The target is a chorismate mutase domain-containing protein from Bacilli.

Target sequence: MLEEQYQKIDGIDQQLAALFEQRMAVVDEIAQIKFDNQIGLTNIQREKAVMDQRLAAVEEPKFEPYIVDLYQTMILIAKQYQVKKMKALKEQAEA

Starting binder: DEDEEEEKERKIEKLLQSSYLHYREVLRQLKKAPSEKKQKKIMKYFEKIMDEHNKQFQEYINN

Structure prediction before any mutation:
Amino acid sequence: MLEEQYQKIDGIDQQLAALFEQRMAVVDEIAQIKFDNQIGLTNIQREKAVMDQRLAAVEEPKFEPYIVDLYQTMILIAKQYQVKKMKALKEQAEA
Amino acid sequence: DEDEEEEKERKIEKLLQSSYLHYREVLRQLKKAPSEKKQKKIMKYFEKIMDEHNKQFQEYINN
């Protein structure tokens, strides 16, 4: 039965969710700074550096492809949040 | 009005998806690149694509 394994994942997910919220709080700060300073949403050099750092930190090689997928997705999510926040900031500034 | 707003949201979702796919492609090409000179060429090519994406993101933000 999988009940013990599900309980382990549930506990891990609680920690992941908390860390993800912390990450998104920094993304929120970044969006504000980009809006205030007219900085473009996408920076390919920074996005490459993030991936290089994560790949260098991999301890279990069999998980490497999944870590790559995770960070590609988190970069997308961060862009989605930032574009929506920056649009909201623009609308507030024009009101 | 509501149809126009839905179309703007569809366009931004497609732009986000395109940005994601280009990011995956740059990582794939860098992994196969035989030299630092080729890596710089790849990065310069994709920087131009990302500059265009940034213009479109800004259009969405401004409109």

Every structure and every shift in binding described here comes from computation, not experiment.

The first design makes the changes Ser19Glu and Ile61Glu. Ser19, on the binder's first helix, hydrogen-bonds to target Lys79, while Ile61, on the second, rests against target Val83 and Met86. The design ranks worse than the start, which remains the running best. It has no reliable bound pose; a charge beside two nonpolar side chains is one plausible cause.

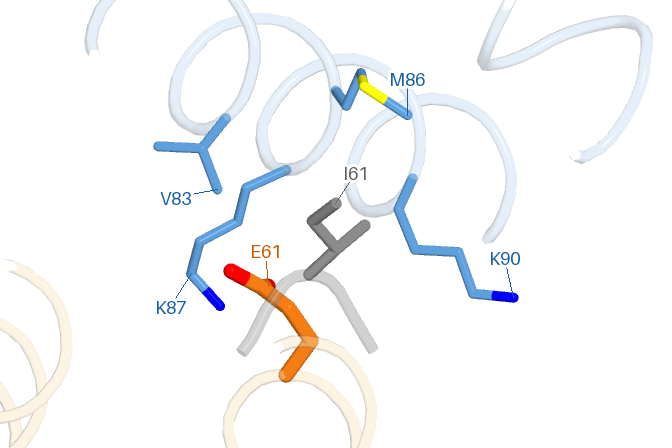
Ile61Glu overlaid on the earlier pose, with the old side chain gray, the new one orange, and target Val83, Met86, Lys87 and Lys90 blue. These views use one predicted model apiece and draw its polar contacts as dashes; only those that persist from model to model count as bonds in the text.

Ser19Lys replaces the same partner of target Lys79, and Asn63Ser alters the binder's end residue, which only grazes target Lys87. The predicted effect is negative, and neither change is kept. The binder's placement is uncertain. Both charges at position 19 have now appeared in poorer designs, so serine's small size may matter.

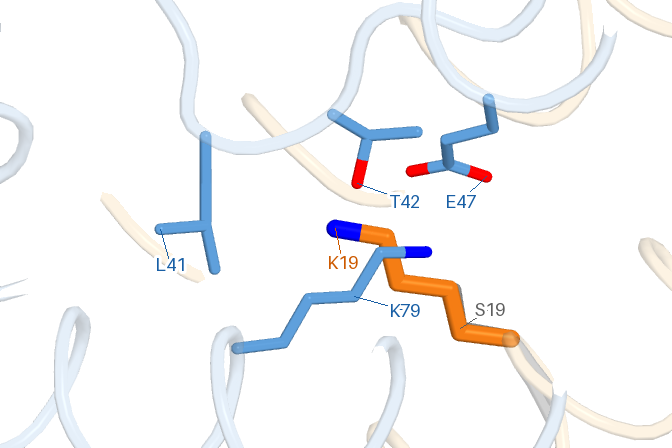
Ser19Lys overlaid on the earlier pose, near target Glu47 and Lys79.

Val26Phe, Tyr60Glu and Ile61Tyr come together. Binder Val26 brushes target Ile44, Tyr60 lies against target Val83 and Lys87, and Ile61 covers target Val83 and Met86. By the model, this design is less likely to bind than the start, and it is dropped. No dependable pose emerges, perhaps because two changes disturb the packing around Val83 at once.

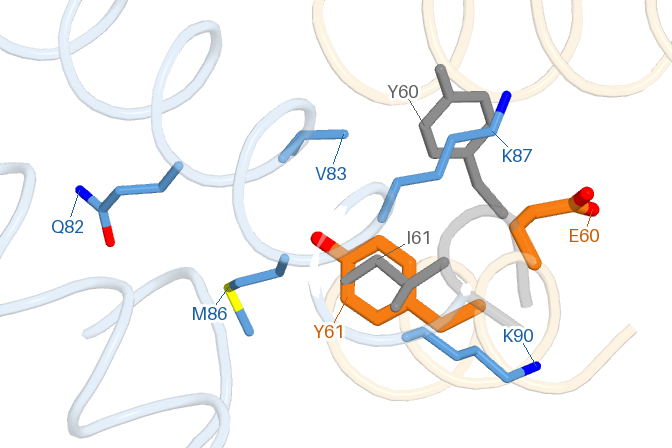
Ile61Tyr and Tyr60Glu with target Val83, Met86 and Lys87.

Met43Ser and Asn54Ala shorten two side chains on the second helix. Met43 touches target Ile44, Gln45 and Lys48, and Asn54 hydrogen-bonds to the target loop at Leu41 and Thr42. The pair is computed to be unfavorable and is discarded. The complex is poorly defined, and lost packing, lost hydrogen bonds or both could be responsible.

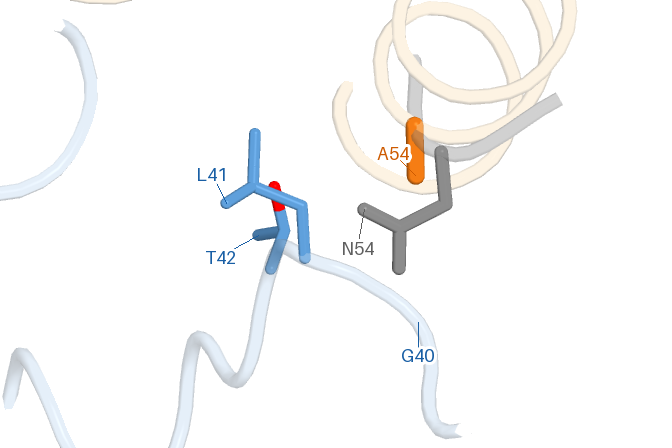
Asn54Ala beside target Gly40, Leu41 and Thr42.

Asn54Tyr puts a ring at that loop-binding position, alongside Glu13Leu at a binder position with no lasting target contact. This ranks worse, so the start stays in place. The model cannot settle on a pose; tyrosine may be too large to reproduce asparagine's close hydrogen bonds.

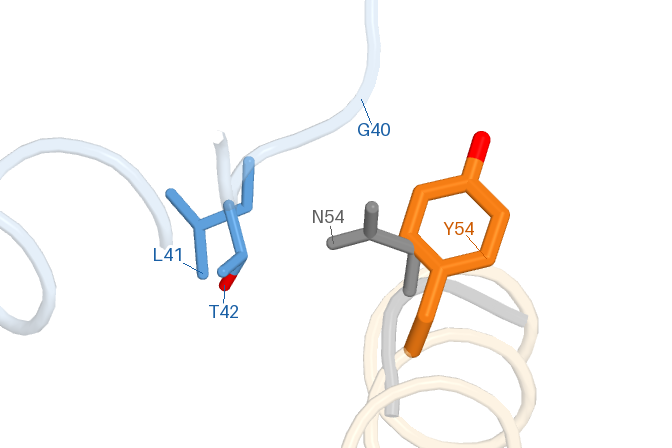
Asn54Tyr beside target Gly40, Leu41 and Thr42.

Ile12Phe and Tyr20Asp both fall on the first helix, where Ile12 touches target Val83 and Tyr20 lies on target Gln72 and Leu76. The predicted effect is positive, and this becomes the running best. Phe12 reaches target Gln80 and Lys84 as well as Val83, while Asp20 keeps only Leu76. Binder Arg24 gains a salt bridge to target Asp69 and Phe57 meets target Lys79, although binder Glu47 loses its hydrogen bond to target Gln45. The broader ring at 12 may help, as may extra room for Arg24, but the two effects cannot be separated.

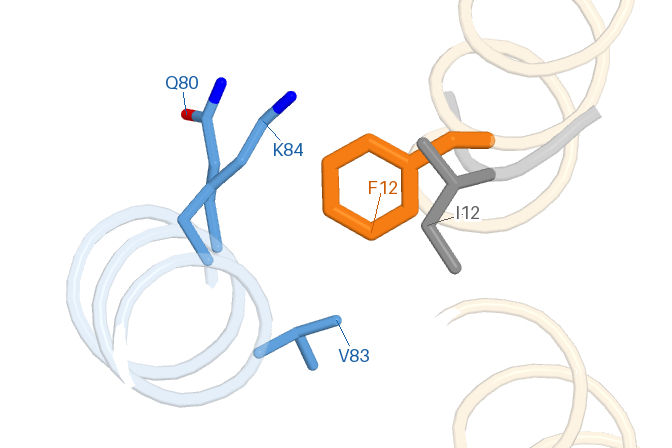
Ile12Phe with target Gln80, Val83 and Lys84.

On that background come Phe12Tyr, Tyr23Leu and Glu47Leu. Phe12 has the contacts just described, and binder Glu47 touches target Ile44. Tyr23 sits among target Glu47, Gln72 and Ile75, hydrogen-bonding to that glutamate's backbone. The design ranks far worse and is set aside. With no trustworthy pose, the contacts do not show which change is responsible.

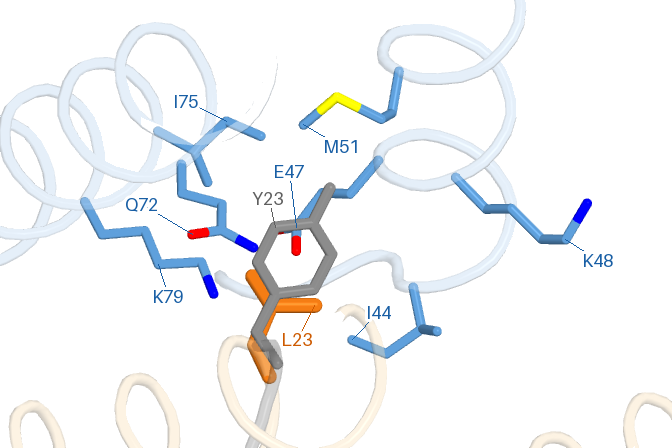
Tyr23Leu among target Glu47, Gln72 and Ile75.

Asp20Ile, Tyr23Lys and Leu30Gly alter the first helix where it meets target Leu76, the Glu47–Gln72–Ile75 patch and Lys48, respectively. The combination is computed to be strongly unfavorable, and the running best stands. The bound arrangement is unclear. Glycine removes side-chain packing and tends to loosen helices, and lysine may sit poorly beside Ile75.

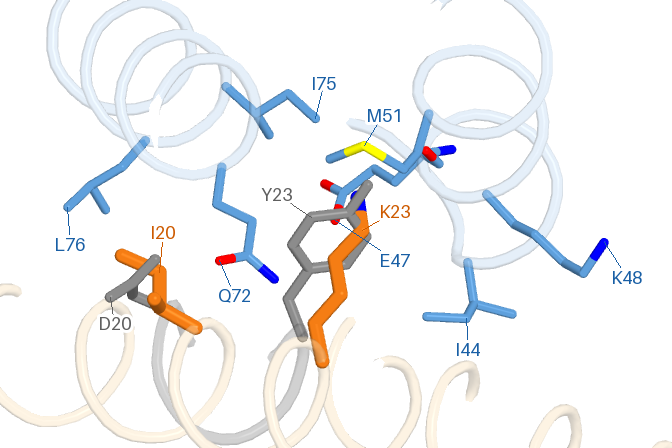
Tyr23Lys and Asp20Ile overlaid on the earlier pose, near target Glu47, Gln72, Ile75 and Leu76.

Glu47Tyr, Asn54Ser and Ile61Tyr run along the second helix. In the running best, binder Glu47 touches target Ile44, Asn54 bonds to the backbone of target Thr42, and Ile61 meets target Val83, Met86 and Lys87. The model finds this design much less likely to bind, and it is not kept. It yields no firm pose. Serine may fall short of the loop, and tyrosine may crowd the site that isoleucine fills.

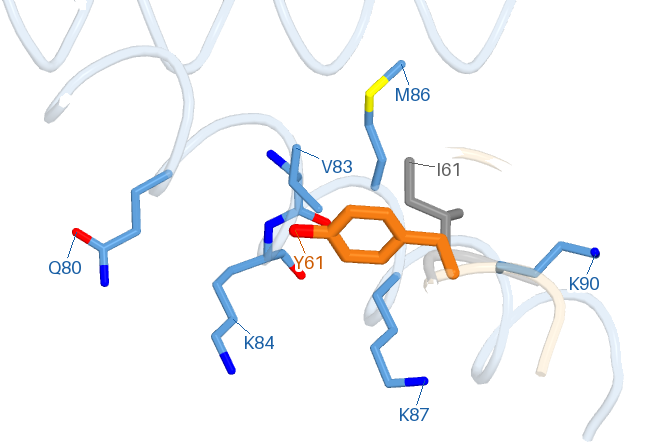
Ile61Tyr overlaid on the earlier pose, near target Val83, Met86 and Lys87.

The next changes are Glu9Pro, Glu13Arg and Phe57Tyr. Binder Glu9 forms a salt bridge with target Lys84, Glu13 has no regular partner, and Phe57 nestles against target Leu41, Lys79 and Val83. The predicted effect is strongly negative, and all three are dropped. The pose is unresolved. Proline could distort the helix besides removing the charge, and the new hydroxyl at 57 may be costly to bury.

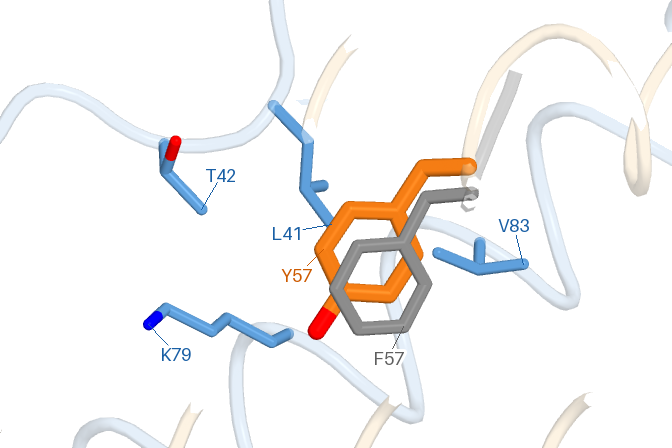
Phe57Tyr with target Leu41, Lys79 and Val83.

Leu30Lys replaces a residue lying against target Lys48, and Ile61Tyr again alters the contact with target Val83, Met86 and Lys87. The design ranks far worse and is abandoned. It cannot be placed reliably. Repulsion between the lysines is plausible, and Ile61Tyr keeps appearing in poorer designs, though never alone.

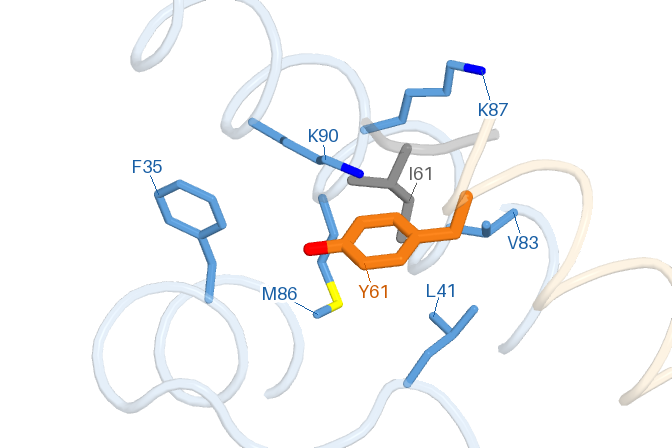
Ile61Tyr with target Leu41, Val83, Met86 and Lys87.

Glu9Leu, Leu16Gly and Asn62Tyr follow. Binder Glu9 pairs with target Lys84, Leu16 rests on target Leu76 and Gln80, and Asn62 hydrogen-bonds to target Lys90. These changes are computed to be highly unfavorable, and none carries forward. There is no convincing pose, possibly because the first helix gives up both a charge pair and a nonpolar contact.

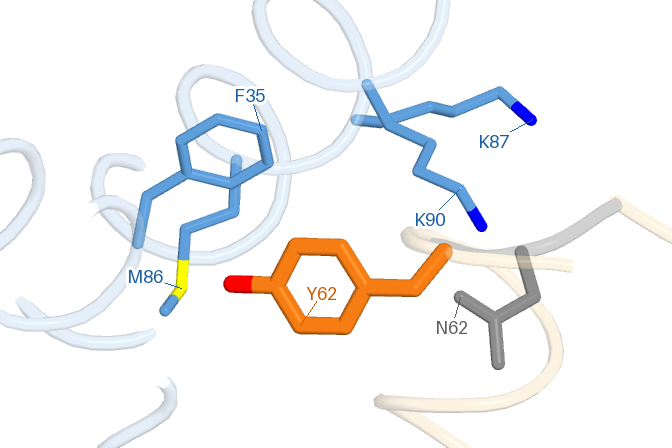
Asn62Tyr overlaid on the earlier pose, near target Met86, Lys87 and Lys90.

Arg24Lys and Tyr60Trp each stay within a chemical class. Arg24 forms a salt bridge with target Asp69 and hydrogen-bonds to Gln72. Tyr60 lies on target Val83 and Lys87, hydrogen-bonding to Lys84 and, through its own backbone, to Lys87. By the model, the design is less likely to bind, so the running best holds. Lys24 still touches Gln72, and Trp60 touches Val83, Lys84 and Lys87, but the polar bonds at both positions disappear. That loss probably outweighs the hydrogen bonds regained elsewhere, to target Gln45 and Leu41.

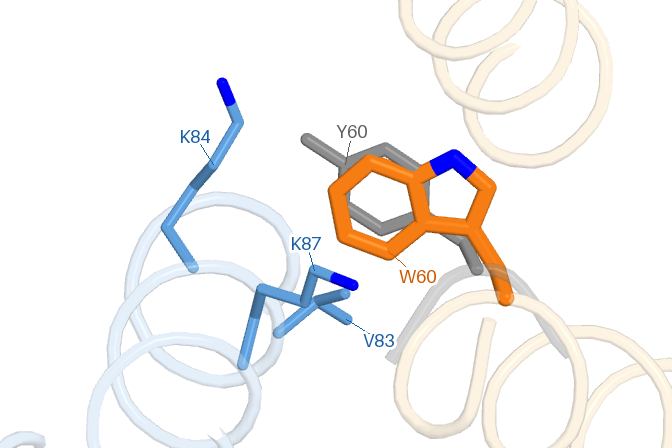
Tyr60Trp with target Val83, Lys84 and Lys87.

Leu27Phe and Phe57Leu add a ring to one helix and take one from the other. Leu27 touches target Met51 and Gln72, and Phe57 touches target Leu41, Lys79 and Val83. The design ranks about the same and is not adopted. Leu57 keeps the same partners, suggesting that a ring is not essential there, while Phe27 meets target Lys48 and Met51. Gains and losses elsewhere may cancel: Arg24 adds a hydrogen bond to target Thr73, but Tyr23 loses its bond to target Glu47.

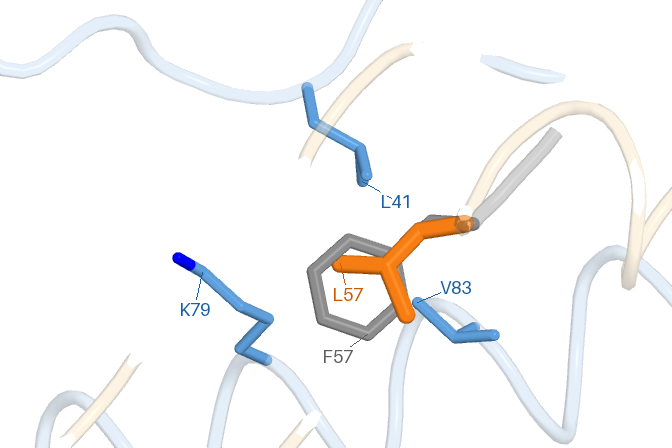
Phe57Leu with target Leu41, Lys79 and Val83.

Phe57Met changes the same position, while Glu9Gln replaces the binder's salt-bridge partner for target Lys84. The predicted effect is strongly negative, and both are discarded. No clear pose is found. Flexible methionine may fill the site less well than leucine, or the charge at 9 may matter, since every design that removes it ranks far worse.

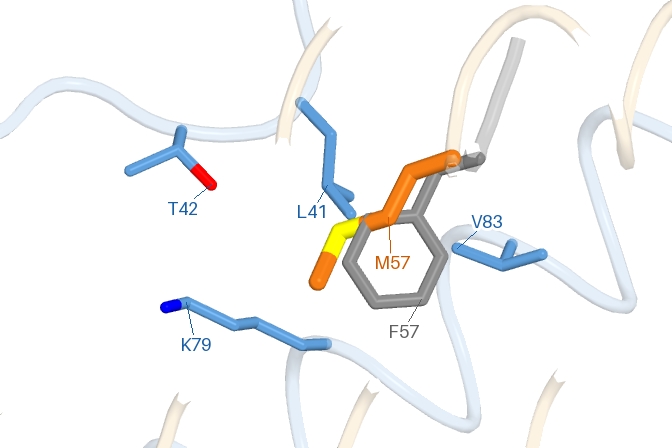
Phe57Met with target Leu41, Lys79 and Val83.

Tyr23Asn, Tyr45Lys and Asn62Asp are made together. Tyr23 contacts target Glu47, Gln72 and Ile75, Tyr45 has no consistent target contact, and Asn62 hydrogen-bonds to target Lys90. The set is computed to be favorable and becomes the running best. Asn23 hydrogen-bonds to target Glu47 and, through its backbone, to Gln72, while Arg24 adds a bond to target Thr73. Asp62 forms a salt bridge with Lys90, and Lys45 finds no steady partner. The new charge pair probably helps. Position 23 can evidently do without a ring, perhaps because asparagine offers short-range hydrogen bonding that leucine and lysine do not.

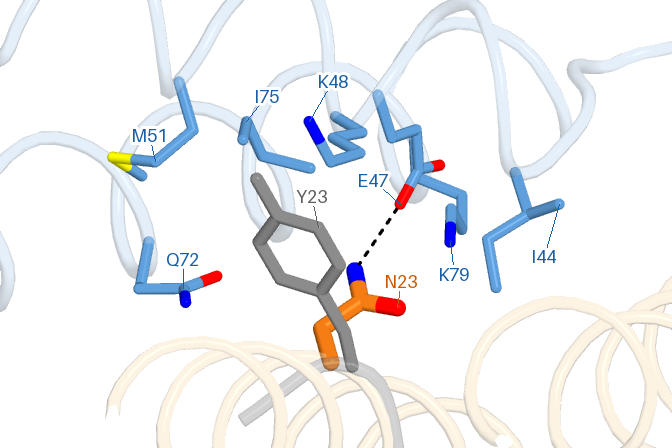
Tyr23Asn among target Glu47, Gln72 and Ile75.

Val26Ala, Leu27Met and Asn54Asp build on that design. Val26 skims target Ile44, Leu27 now touches only target Met51, and Asn54 bonds to the backbone of target Thr42. The result is more likely to bind, by the model, and all three carry forward. Ala26 remains marginal, Met27 reaches target Ile44, Glu47 and Lys48, and Asp54 bonds to both the backbone and side chain of Thr42. Binder Lys31 gains a salt bridge to target Glu64, and binder Glu47 bonds again to target Gln45, while Met50 loses some packing and Asn23 its bond to Gln72. Unlike alanine, serine or tyrosine, aspartate preserves asparagine's shape, which may be what suits the loop.

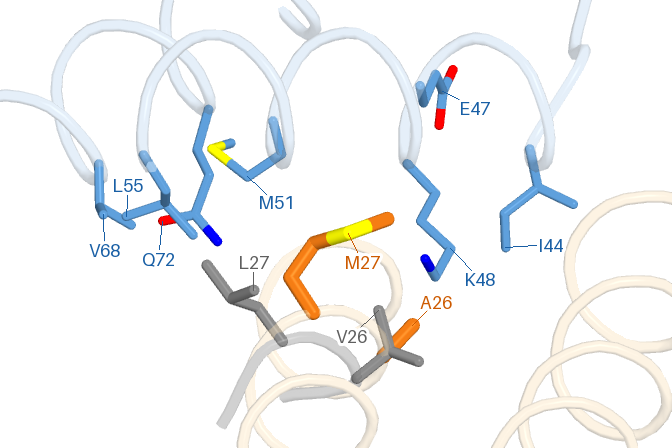
Leu27Met and Val26Ala with target Ile44, Glu47, Lys48 and Met51.

Leu30Phe and Phe46Tyr enlarge two binder residues: Leu30, which leans on target Lys48, and Phe46, which hardly reaches target Ile44. The design ranks better and becomes the running best. Phe30 keeps the Lys48 contact, and Tyr46 now sits against Ile44. That closer packing may contribute, and a ring at 30 may cover the lysine's hydrocarbon stem better, but neither change is tested alone.

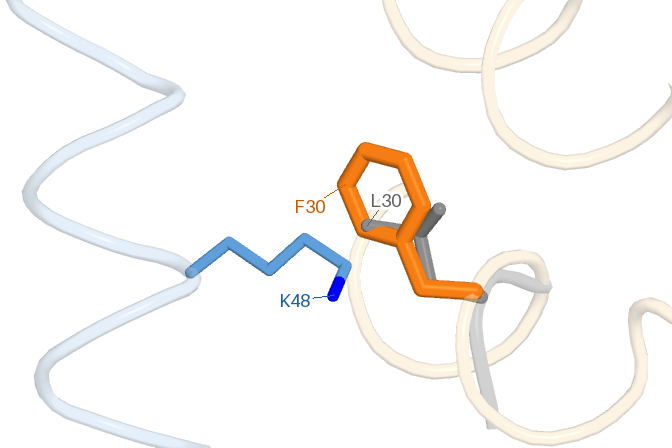
Leu30Phe beside target Lys48.

That design is the best overall, ranking far better than the start with a confidently predicted interface: DEDEEEEKERKFEKLLQSSDLHNREAMRQFKKAPSEKKQKKIMKKYEKIMDEHDKQFQEYIDN

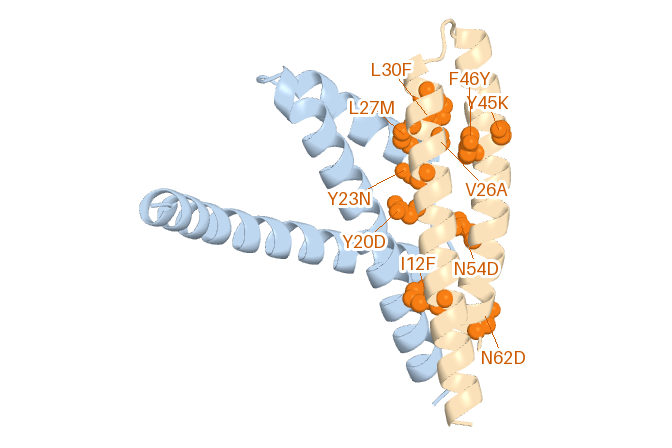
The final complex, with the target pale blue, the binder pale orange and side chains that differ from the start as orange spheres.

The predictions favor a binder that lays nonpolar side chains along the target helix from Leu76 to Lys87: phenylalanine at 12, leucine at 16, phenylalanine or perhaps leucine at 57, a hydrogen-bonding tyrosine at 60 and isoleucine at 61. Binder Met27, Phe30, Met43, Tyr46 and Met50 cover a second patch around target Ile44, Lys48 and Met51.

They also favor short polar residues at binder positions 19, 23 and 54, facing target Lys79, Glu47 and Thr42. Complementary charges complete the interface, with Glu9 and Asp62 opposite target Lys84 and Lys90, and Arg24 and Lys31 opposite target Asp69 and Glu64.

Because changes always come in groups, the warnings are tentative. The predictions argue against glycine or proline in the first helix, a charge at 19, lysine at 30, glutamate or tyrosine at 61, a different shape at 54, and giving up the polar bonds of Glu9, Arg24 or Tyr60.